Researcher: The target is a DUF2442 domain-containing protein from Chloroflexota: MLLAVVAVEVIGRYRVRLTFNDGVIKEIDFSKHWNKLFGPIFQPLRDPAFFAQVMLPRDSETIEWPNGADLAAEFLYEIGEPIPDPQQTMVAA

The starting antibody Fv is: VH: EVQLLESGGGLEQPGGSLRLSCVVSGFTVSDYNMNWVRQAPGKGLEWVAIIKAGTGRTYHADSVKGRFTISRDDSKNTLFLQMNNLRAEDTAVYYCTTLMYVSPGTYFDFWGQGTLVTVSS VL: DIVMTQSPLSLPVSPGEPASISCRSTQSLLSNGLNRLDWYLQKPGQSPQLLIYLASNRASGVPDRFSGSGSGTYFTLKISRVEAEDFGVYYCVQSLYRPRTFGQGTKLEIK

Co-folded model of the target and the binder:
Amino acid sequence: MLLAVVAVEVIGRYRVRLTFNDGVIKEIDFSKHWNKLFGPIFQPLRDPAFFAQVMLPRDSETIEWPNGADLAAEFLYEIGEPIPDPQQTMVAA
Amino acid sequence: EVQLLESGGGLEQPGGSLRLSCVVSGFTVSDYNMNWVRQAPGKGLEWVAIIKAGTGRTYHADSVKGRFTISRDDSKNTLFLQMNNLRAEDTAVYYCTTLMYVSPGTYFDFWGQGTLVTVSS
Amino acid sequence: DIVMTQSPLSLPVSPGEPASISCRSTQSLLSNGLNRLDWYLQKPGQSPQLLIYLASNRASGVPDRFSGSGSGTYFTLKISRVEAEDFGVYYCVQSLYRPRTFGQGTKLEIK
């Protein structure tokens, strides 16, 4: 199974929550990773309003910004911080 | 000054091959997403292929998938389209193009002049 | 493939008059609050040029007489007062789905 992002949510300034096709959810604070994003296509991401326009194109395995910048799903998975298991934190109503 | 200069078009038979080139000046070809878009004579625009800056991944339109391959040579600052198993419906002007974001409200859209590919028996 | 349908296909107009062109997609182009729909103009004998990106934003150097609106599956390009340099073929294009697909074009021509 090729790793893919299946959902993206902007959760703060330079912060996203990503859901992967293996069910794992990760959060990324991109302010900690600018040095890993090489080339001029990524410079606009430092504008918070531009960053917030990130999206998941249909039929895409990863997220993309309006200028066409994208990042490999494997890279996002590597730098992402896991969130607590939702099933472990669920309490029966 | 940005320039995109296409070449390599011409007359070919069905089943034949051509390689289109797009020589890039004013920016590094690997720094931005690069596209091929075609326009059949008297018809509208059709996207053909893209090579991505960040991942270097390529995507092709279904109409050309398996026959055409987008690529680039960073040492020559040149984008390519290898066109195999040509069909009459591939007859078109082929443009290389890119979109650059500079700042809020400032996008630059660059297109070459186009190169004509004619496929006929 | 996502089909983009423009209307009208031919729009005769006199300079100084308004013009309105519509674009309809077979799928919603809305993602994370953004509509992945752009407008291009191709003047006779020239390469296409970007006018509007993300449904409503004017590209660099595009006069404010051009405006884009719409969301989801229906979009409109308006020219408040057509000028001589505005004649040509207008295309909408979506970039949410691969492949990127263009409308069939609307020819804006002198009445």
């Amino acid at each position: 199974m090729l790793l893919a992002v299946v959902a993206v949510e902007v959760i703060g300034r330079y912060r996203v929550r990503l859901t992967f096709n293996d069910g794992v959810i990760k959060e990324i604070d991109f302010s900690k990773h600018w040095n890993k994003l090489f080339g001029p296509i990524f410079q606009p991401l430092r504008d918070p309003a531009f960053f917030a326009q990130v999206m998941l194109p249909r039929d895409s395995e990863t997220i993309e910004w309006p200028n066409g910048a994208d990042l490999a799903a494997e890279f996002l998975y590597e730098i992402g911080e896991p969130i607590p298991d939702p099933q472990q934190t669920m309490v029966a109503a | 000054e940005v320039q995109l200069l296409e070449s390599g078009g011409g007359l070919e038979q069905p089943g034949g091959s051509l390689r289109l080139s797009c020589v890039v000046s004013g920016f590094t070809v690997s720094d931005y997403n690069m596209n091929w878009v075609r326009q059949a004579p008297g018809k509208g625009l059709e996207w053909v292929a893209i090579i991505k800056a960040g991942t270097g991944r390529t995507y092709h339109a279904d109409s050309v998938k398996g026959r055409f391959t987008i690529s680039r040579d960073d040492s020559k600052n040149t984008l390519f389209l290898q066109m195999n198993n040509l069909r009459a419906e591939d007859t078109a002007v082929y443009y290389c193009t890119t979109l650059m974001y500079v700042s809020p409200g400032t996008y630059f859209d660059f297109w070459g002049q186009g190169t004509l590919v004619t496929v006929s028996s | 493939d996502i089909v983009m349908t423009q209307s009208p296909l031919s729009l005769p107009v006199s300079p100084g008059e308004p013009a309105s062109i519509s674009c309809r997609s077979t799928q919603s182009l809305l993602s994370n609050g953004l509509n992945r729909l752009d407008w291009y103009l191709q003047k006779p004998g020239q390469s296409p040029q970007l006018l509007i990106y993300l449904a409503s934003n004017r590209a660099s150097g595009v006069p404010d007489r051009f405006s884009g609106s719409g969301s989801g599956t229906y979009f409109t390009l308006k020219i408040s007062r057509v000028e001589a340099e505005d004649f040509g073929v207008y295309y909408c294009v979506q970039s949410l789905y691969r492949p990127r697909t263009f409308g069939q074009g609307t020819k804006l021509e002198i009445k």

Where does it sit?

Modeller: Across a helical patch including Pro40, Ile41, Pro44 and Phe50, and loops carrying acidic Asp59, Glu61, Glu64 and Asp70. All structures and binding changes here are computed, not measured. Antibody residues are labelled HC (heavy chain) or LC (light chain) and numbered sequentially along each; unlabelled residues are the target's. Each round is compared with the reference, the best design so far, which only an improvement replaces.

Researcher: Tell me if HC Tyr32 to Lys compromises binding.

Modeller: Yes, predicted binding is severely compromised. This CDR-H1 ring rests against Pro40, and with lysine no reliable pose emerges. A flexible, charged chain probably substitutes poorly for a flat surface against proline.

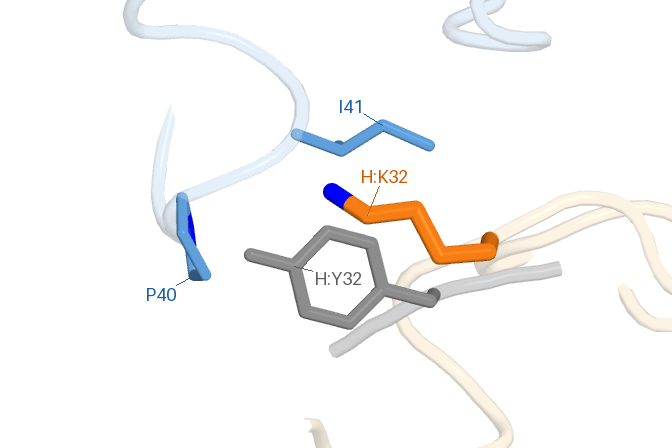
HC Tyr32 to Lys near Pro40 and Ile41, with the old side chain gray, the new one orange and target residues blue. These views use one predicted model apiece and draw its polar contacts as dashes; the text follows the consensus of the predictions, so the two can differ.

Researcher: How does HC Leu99 to Pro alter the interaction?

Modeller: The predicted interaction is essentially unaltered. Either residue only grazes Asn67 from CDR-H3, so there seems little to lose. Elsewhere, LC Arg98 trades its Glu64 salt bridge for a hydrogen bond to the Asp59 backbone.

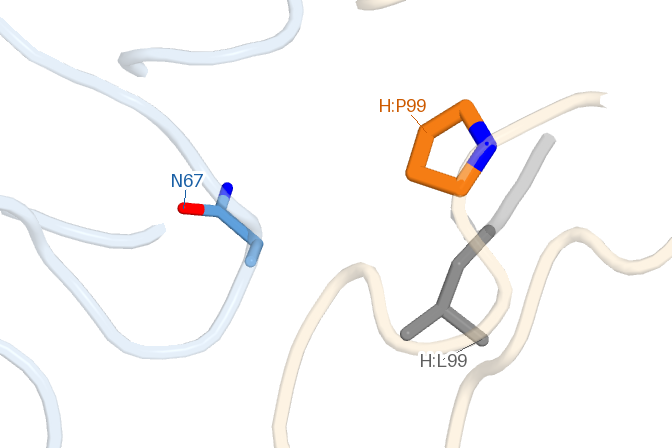
HC Leu99 to Pro beside Asn67.

Researcher: Does LC Leu96 to Tyr tighten or loosen the modelled complex?

Modeller: Neither; it is about unchanged. In CDR-L3, leucine lies against Met55, whereas tyrosine meets Pro57 and forms a backbone-to-backbone hydrogen bond with Arg58. The exchange appears even.

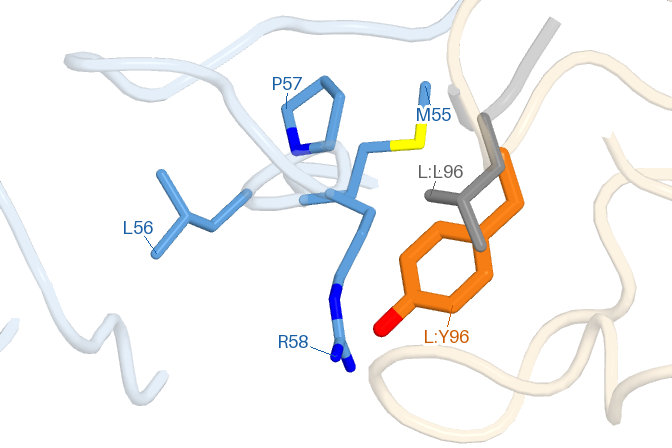
LC Leu96 to Tyr with Met55, Pro57 and Arg58.

Researcher: Does combining HC Tyr32 to Gln, HC Arg57 to Gln and HC Tyr101 to Lys lose affinity?

Modeller: Yes, predicted affinity falls sharply, and no trustworthy pose remains. The variant gives up the ring on Pro40, a salt bridge to Glu61, and the ring against Pro44, Phe50 and Asn67. Their separate costs are unknown.

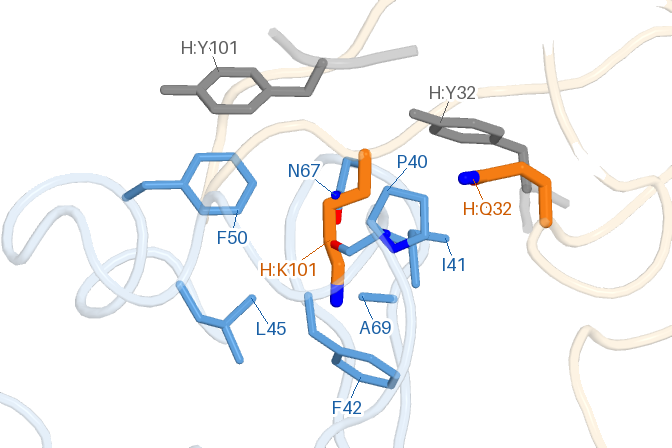
HC Tyr101 to Lys and HC Tyr32 to Gln, laid onto the earlier pose near Pro40, Ile41, Phe50 and Asn67.

Researcher: Does HC Gly54 to Asn leave binding better or worse?

Modeller: Better, by prediction, and it becomes the reference. Glycine makes no lasting contact from CDR-H2, while asparagine hydrogen-bonds to the Phe38 backbone. That added reach plausibly outweighs the loss of LC Arg98's bridge to Glu64.

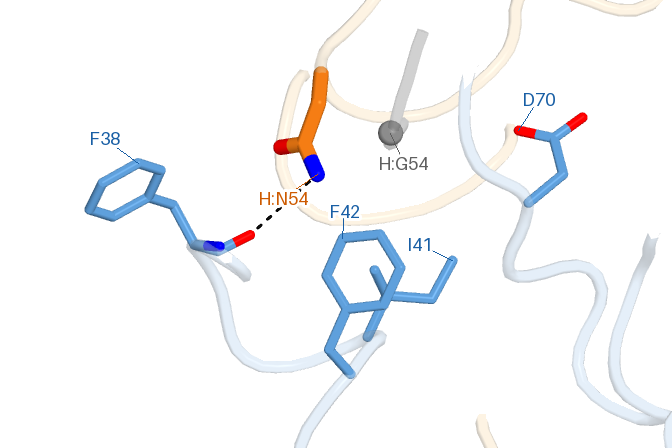
HC Gly54 to Asn near Phe38, Ile41 and Phe42.

Researcher: Does the LC Pro99 to Arg variant bind more tightly than the reference?

Modeller: Yes, it is predicted to, and it is carried forward. Proline has no persistent contact; arginine hydrogen-bonds to Asp59 through its backbone. LC Tyr97 and LC Arg98 also settle against Asp59, though LC Tyr97 loses a hydrogen bond to Arg58. Replacing proline frees a backbone NH and relaxes the loop, which may matter more than the charge.

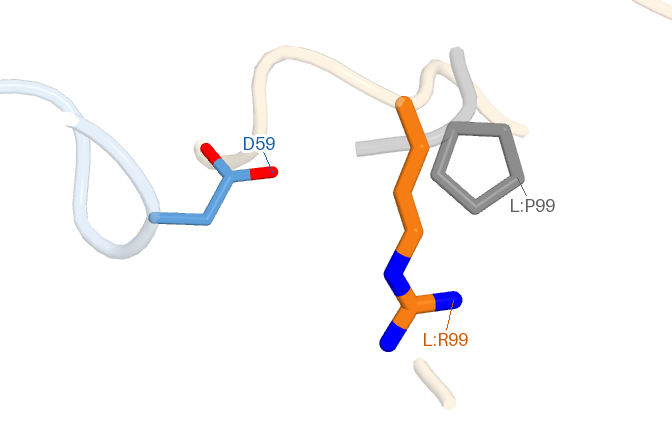
LC Pro99 to Arg beside Asp59.

Researcher: Tell me if HC Thr55 to Arg compromises binding.

Modeller: Yes, badly, in the prediction. Threonine has no stable contact, while arginine bridges to Asp70 and touches Leu71 and Ala72. But the pose shifts: HC Arg57 loses its own Asp70 bridge, and HC Tyr101 loses Pro44 and a hydrogen bond to Asp47. Here the new pairing seems to displace existing ones.

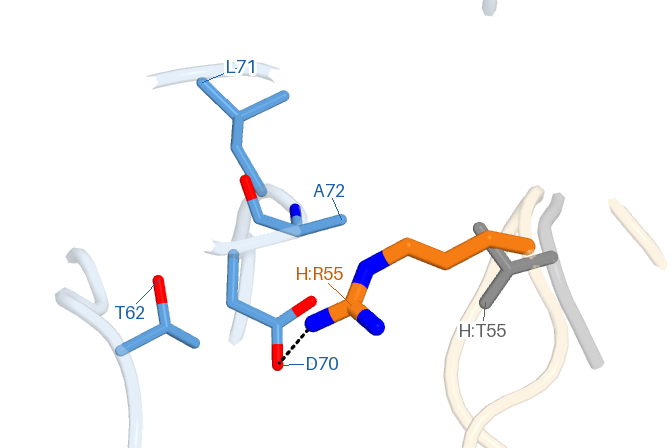
HC Thr55 to Arg with Asp70, Leu71 and Ala72.

Researcher: How do HC Tyr107 to Gly, LC Asn32 to Thr and LC Leu96 to Phe together alter the interaction?

Modeller: The modelled interaction is diminished. Glycine forfeits tyrosine's packing and hydrogen bond at Pro66, and HC Tyr101 leaves Pro44, Asp47 and Phe50. LC Thr32 gains a bond to the Val54 backbone, and LC Phe96 keeps the Arg58 contacts. That suggests CDR-H3 is the trouble, though nothing isolates it.

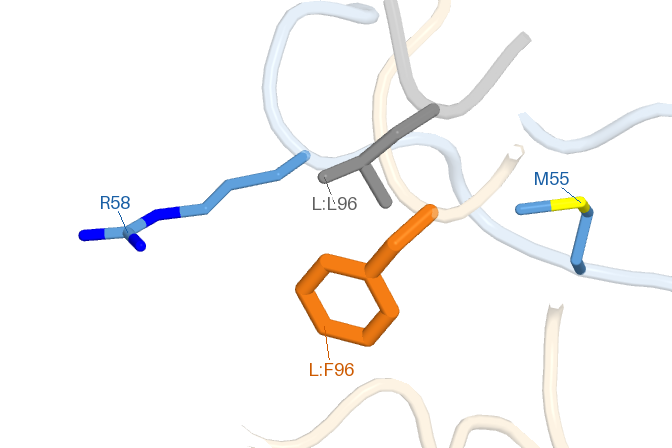
LC Leu96 to Phe with Met55 and Arg58.

Researcher: Does HC Tyr59 to Arg tighten or loosen the modelled complex?

Modeller: Neither, appreciably. Tyrosine's hydrogen bond to Glu61 gives way to glancing contact with Asp59 and Glu61. LC Arg98 gains Pro57 packing and an Asp59 salt bridge, perhaps compensating. Positive charge near acids is no automatic gain.

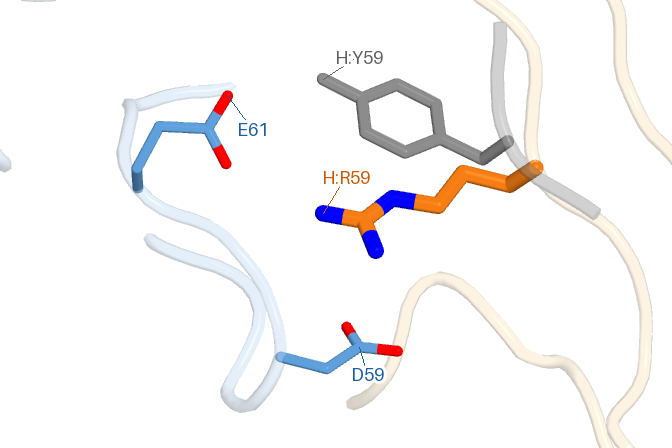
HC Tyr59 to Arg near the target's Asp59 and Glu61.

Researcher: Does combining HC Tyr101 to Phe, LC Leu54 to Pro and LC Tyr97 to Thr lose affinity?

Modeller: Yes, a large loss is predicted, with a shifted pose. Phenylalanine keeps Phe50 but loses Pro44 and, lacking a hydroxyl, the Asp47 bond. LC Pro54 abandons Pro66, and LC Thr97 leaves Arg58 and Asp59. No single substitution can be blamed.

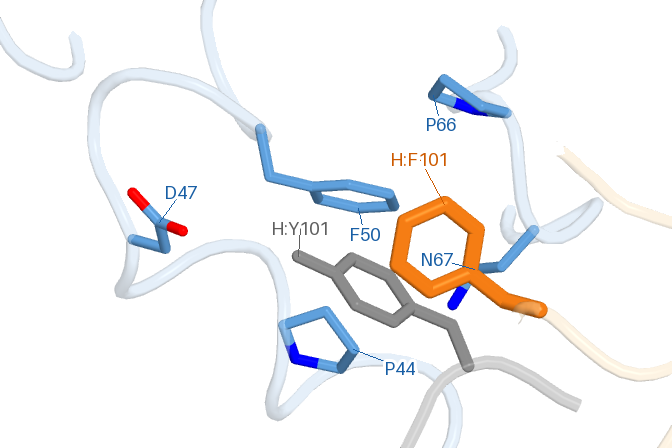
HC Tyr101 to Phe among Pro44, Asp47, Phe50 and Asn67.

Researcher: Do HC Arg57 to Thr, HC Tyr59 to Asp and LC Tyr97 to Trp leave binding better or worse?

Modeller: Far worse, as modelled. The HC substitutions remove a salt bridge to Asp70 and a hydrogen bond to Glu61, and add negative charge near an acidic surface, probably a poor match. LC Trp97 keeps Arg58 but not Asp59, and LC Leu96 lets go of Arg58.

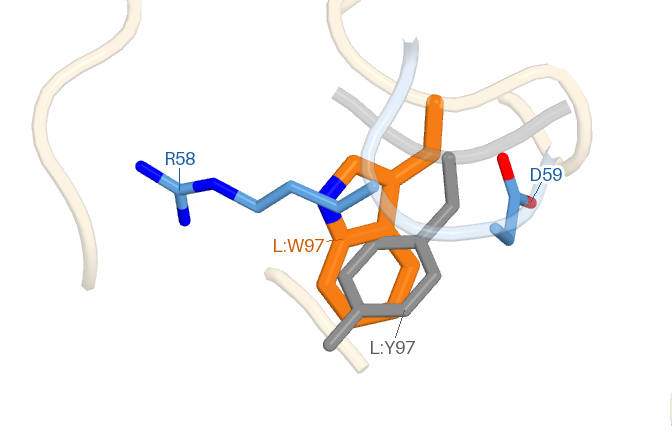
LC Tyr97 to Trp beside Arg58 and Asp59.

Researcher: With HC Lys52 to Gln and HC Pro104 to Asn, is binding tighter?

Modeller: No, it is predicted to be less tight. Glutamine keeps the bond to the Gly68 backbone and hydrogen-bonds to Asp70, but cannot reproduce lysine's salt bridges to Glu64 and Asp70. LC Arg98 moves from Glu61 to those acids, apparently without making up the loss. HC Asn104 also drops proline's contact with Asp47, so the cost may be shared.

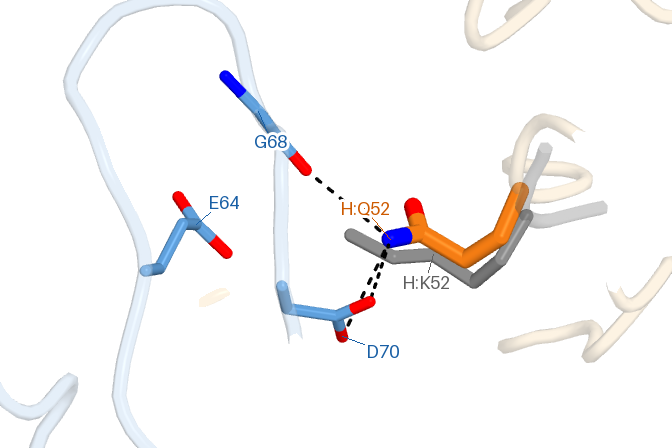
HC Lys52 to Gln with Glu64, Gly68 and Asp70.

Researcher: Tell me if HC Thr106 to Ser with LC Ser31 to Gly compromises binding.

Modeller: It doesn't; predicted binding strengthens, and both join the reference. HC position 106 has no regular contact either way, and LC position 31 only brushes the target around Met55. LC Arg100 gains a Glu64 salt bridge while HC Pro104 leaves Asp47. The direct contacts don't explain the gain.

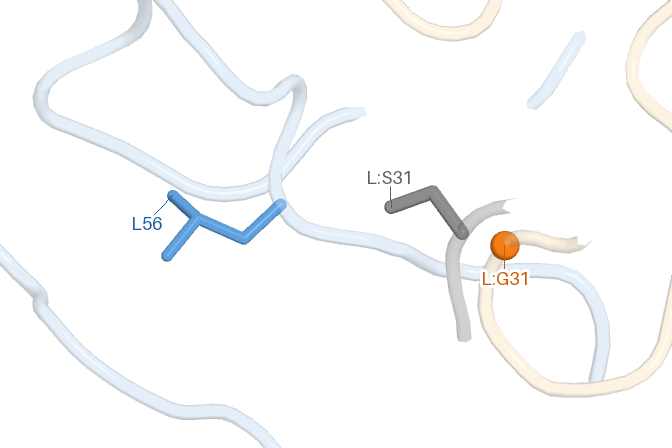
LC Ser31 to Gly near Leu56.

Researcher: How does LC Arg98 to Asp alter the interaction?

Modeller: The predicted interaction is greatly diminished. Arginine hydrogen-bonds to Asp59 and Ser60 and bridges to Glu61; aspartate loses all that and sits close to Glu64. Repulsion is a likely cause. HC Lys52 also loses its Asp70 bridge, and HC Tyr59 its Glu61 bond.

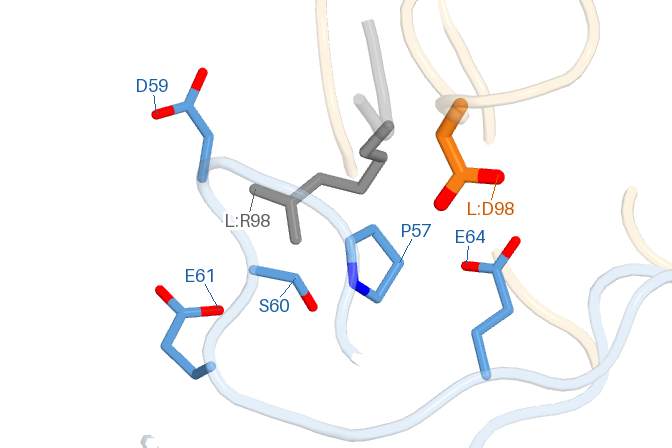
LC Arg98 to Asp among Asp59, Ser60, Glu61 and Glu64.

Researcher: Do HC Tyr101 to His, HC Tyr107 to Pro and LC Arg99 to Leu tighten or loosen the modelled complex?

Modeller: They loosen it. The smaller histidine merely skims Asn67, giving up Pro44, Phe50 and Asp47. HC Pro107 loses only faint contacts. LC Leu99 keeps the backbone bond to Asp59 but not the salt bridge arginine now makes there. Lost packing and lost charge could both contribute.

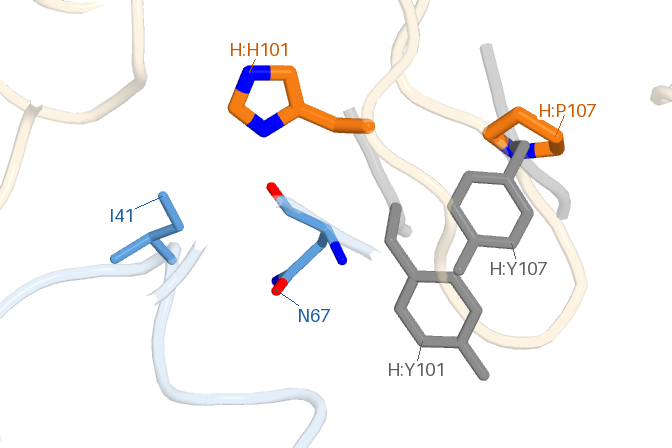
HC Tyr101 to His and HC Tyr107 to Pro near Ile41 and Asn67, with the old binder laid onto the new pose.

Researcher: Does combining HC Thr55 to Arg, LC Leu54 to Thr and LC Arg98 to Ile lose affinity?

Modeller: No, it gains predicted affinity, and all three enter the reference. HC Arg55 bridges to Glu61 and Asp70 and touches Ala72, although the HC Arg57–Asp70 and LC Arg100–Glu64 bridges go. LC Ile98 lies along Pro57, Asp59 and Ser60, keeping the backbone bond to Asp59. LC Thr54 sheds only marginal contacts.

HC Thr55 to Arg alone was very unfavorable on an earlier reference. Perhaps removing LC Arg98 frees Glu61 for it, but the contributions aren't separated.

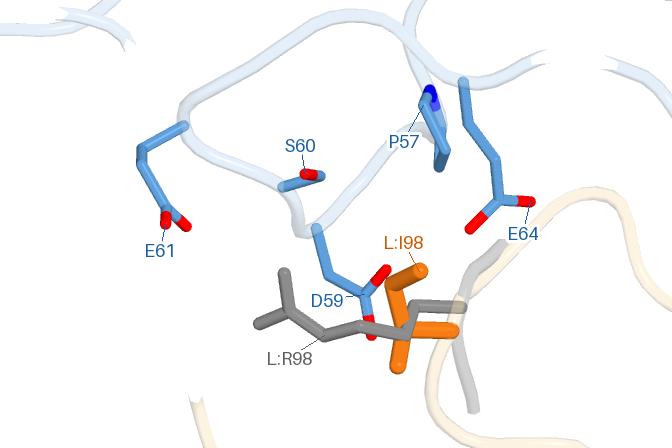
LC Arg98 to Ile with Pro57, Asp59, Ser60 and Glu61.

Researcher: Do HC Tyr59 to Asn and LC Leu96 to Gly leave binding better or worse?

Modeller: Much worse, by prediction. The shorter asparagine misses Glu61, and glycine keeps the backbone bond to Arg58 but loses the packing. HC Arg55 also loses Glu61, and LC Ile98 loses Pro57. Both positions have tolerated large replacements, so lost bulk is a plausible cause.

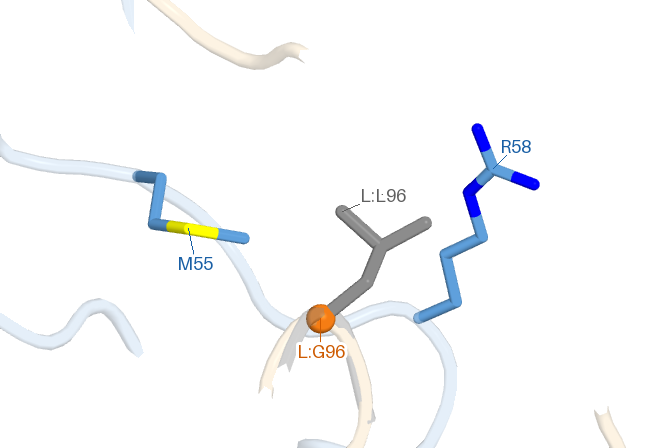
LC Leu96 to Gly with Met55 and Arg58.

Researcher: With HC Tyr101 to Trp and LC Leu96 to Gln, is binding tighter?

Modeller: No, predicted binding is about as tight. Tryptophan keeps Phe50 and Asn67 and swaps Pro44 for Pro66, while glutamine preserves the packing and backbone bond at Arg58. Each seems large enough to do its predecessor's job.

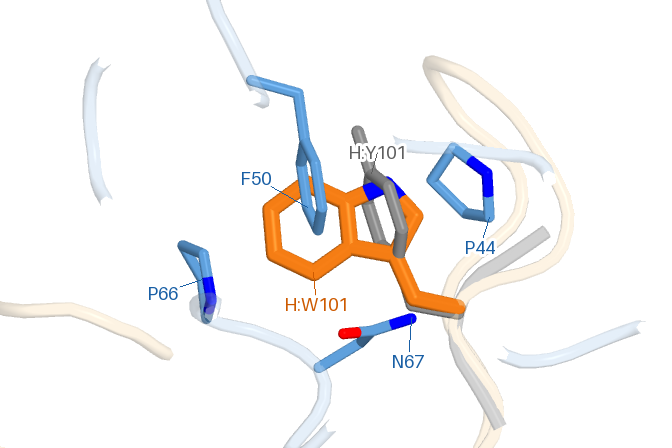
HC Tyr101 to Trp among Pro44, Phe50, Pro66 and Asn67.

Researcher: Which design is best overall?

Modeller: The reference from round 16, with a confidently modelled interface and far better predicted binding than the start. It carries HC Gly54 to Asn, HC Thr55 to Arg, HC Thr106 to Ser, LC Ser31 to Gly, LC Leu54 to Thr, LC Arg98 to Ile and LC Pro99 to Arg.

Its sequence is: VH: EVQLLESGGGLEQPGGSLRLSCVVSGFTVSDYNMNWVRQAPGKGLEWVAIIKANRGRTYHADSVKGRFTISRDDSKNTLFLQMNNLRAEDTAVYYCTTLMYVSPGSYFDFWGQGTLVTVSS VL: DIVMTQSPLSLPVSPGEPASISCRSTQSLLGNGLNRLDWYLQKPGQSPQLLIYTASNRASGVPDRFSGSGSGTYFTLKISRVEAEDFGVYYCVQSLYIRRTFGQGTKLEIK

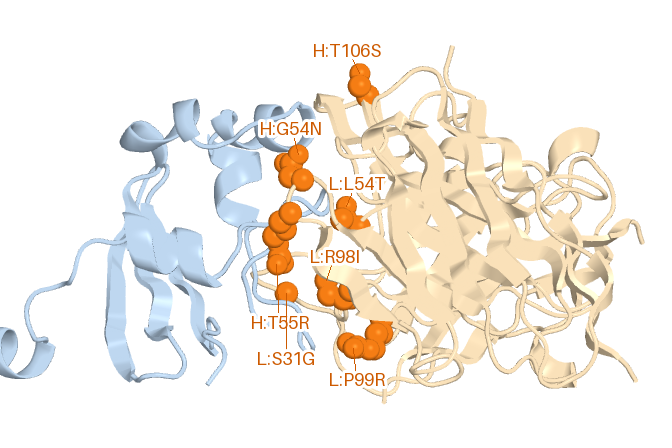
The final complex, with the target pale blue, the binder pale orange and side chains that differ from the start as orange spheres.

Researcher: What does this target want from a binder?

Modeller: The predictions favor large aromatics on the helical patch: HC Tyr32 against Pro40, and tyrosine or possibly tryptophan at HC position 101 against Phe50. For Glu61, Glu64 and Asp70, they favor positive charge from HC Lys52, HC Arg57 and, in the right surroundings, HC Arg55, with a long hydrogen-bond donor at HC position 59. HC Asn54 supplies a polar group for the Phe38 backbone.

Along Pro57 to Ser60, they favor backbone hydrogen bonds from CDR-L3, with a substantial side chain at LC position 96, a ring at LC 97, isoleucine or arginine at LC 98, and arginine over proline at LC 99. They disfavor acids facing the acidic loops, stripping away the contacting rings or bulk, and extra arginines that displace existing contacts without making up for them.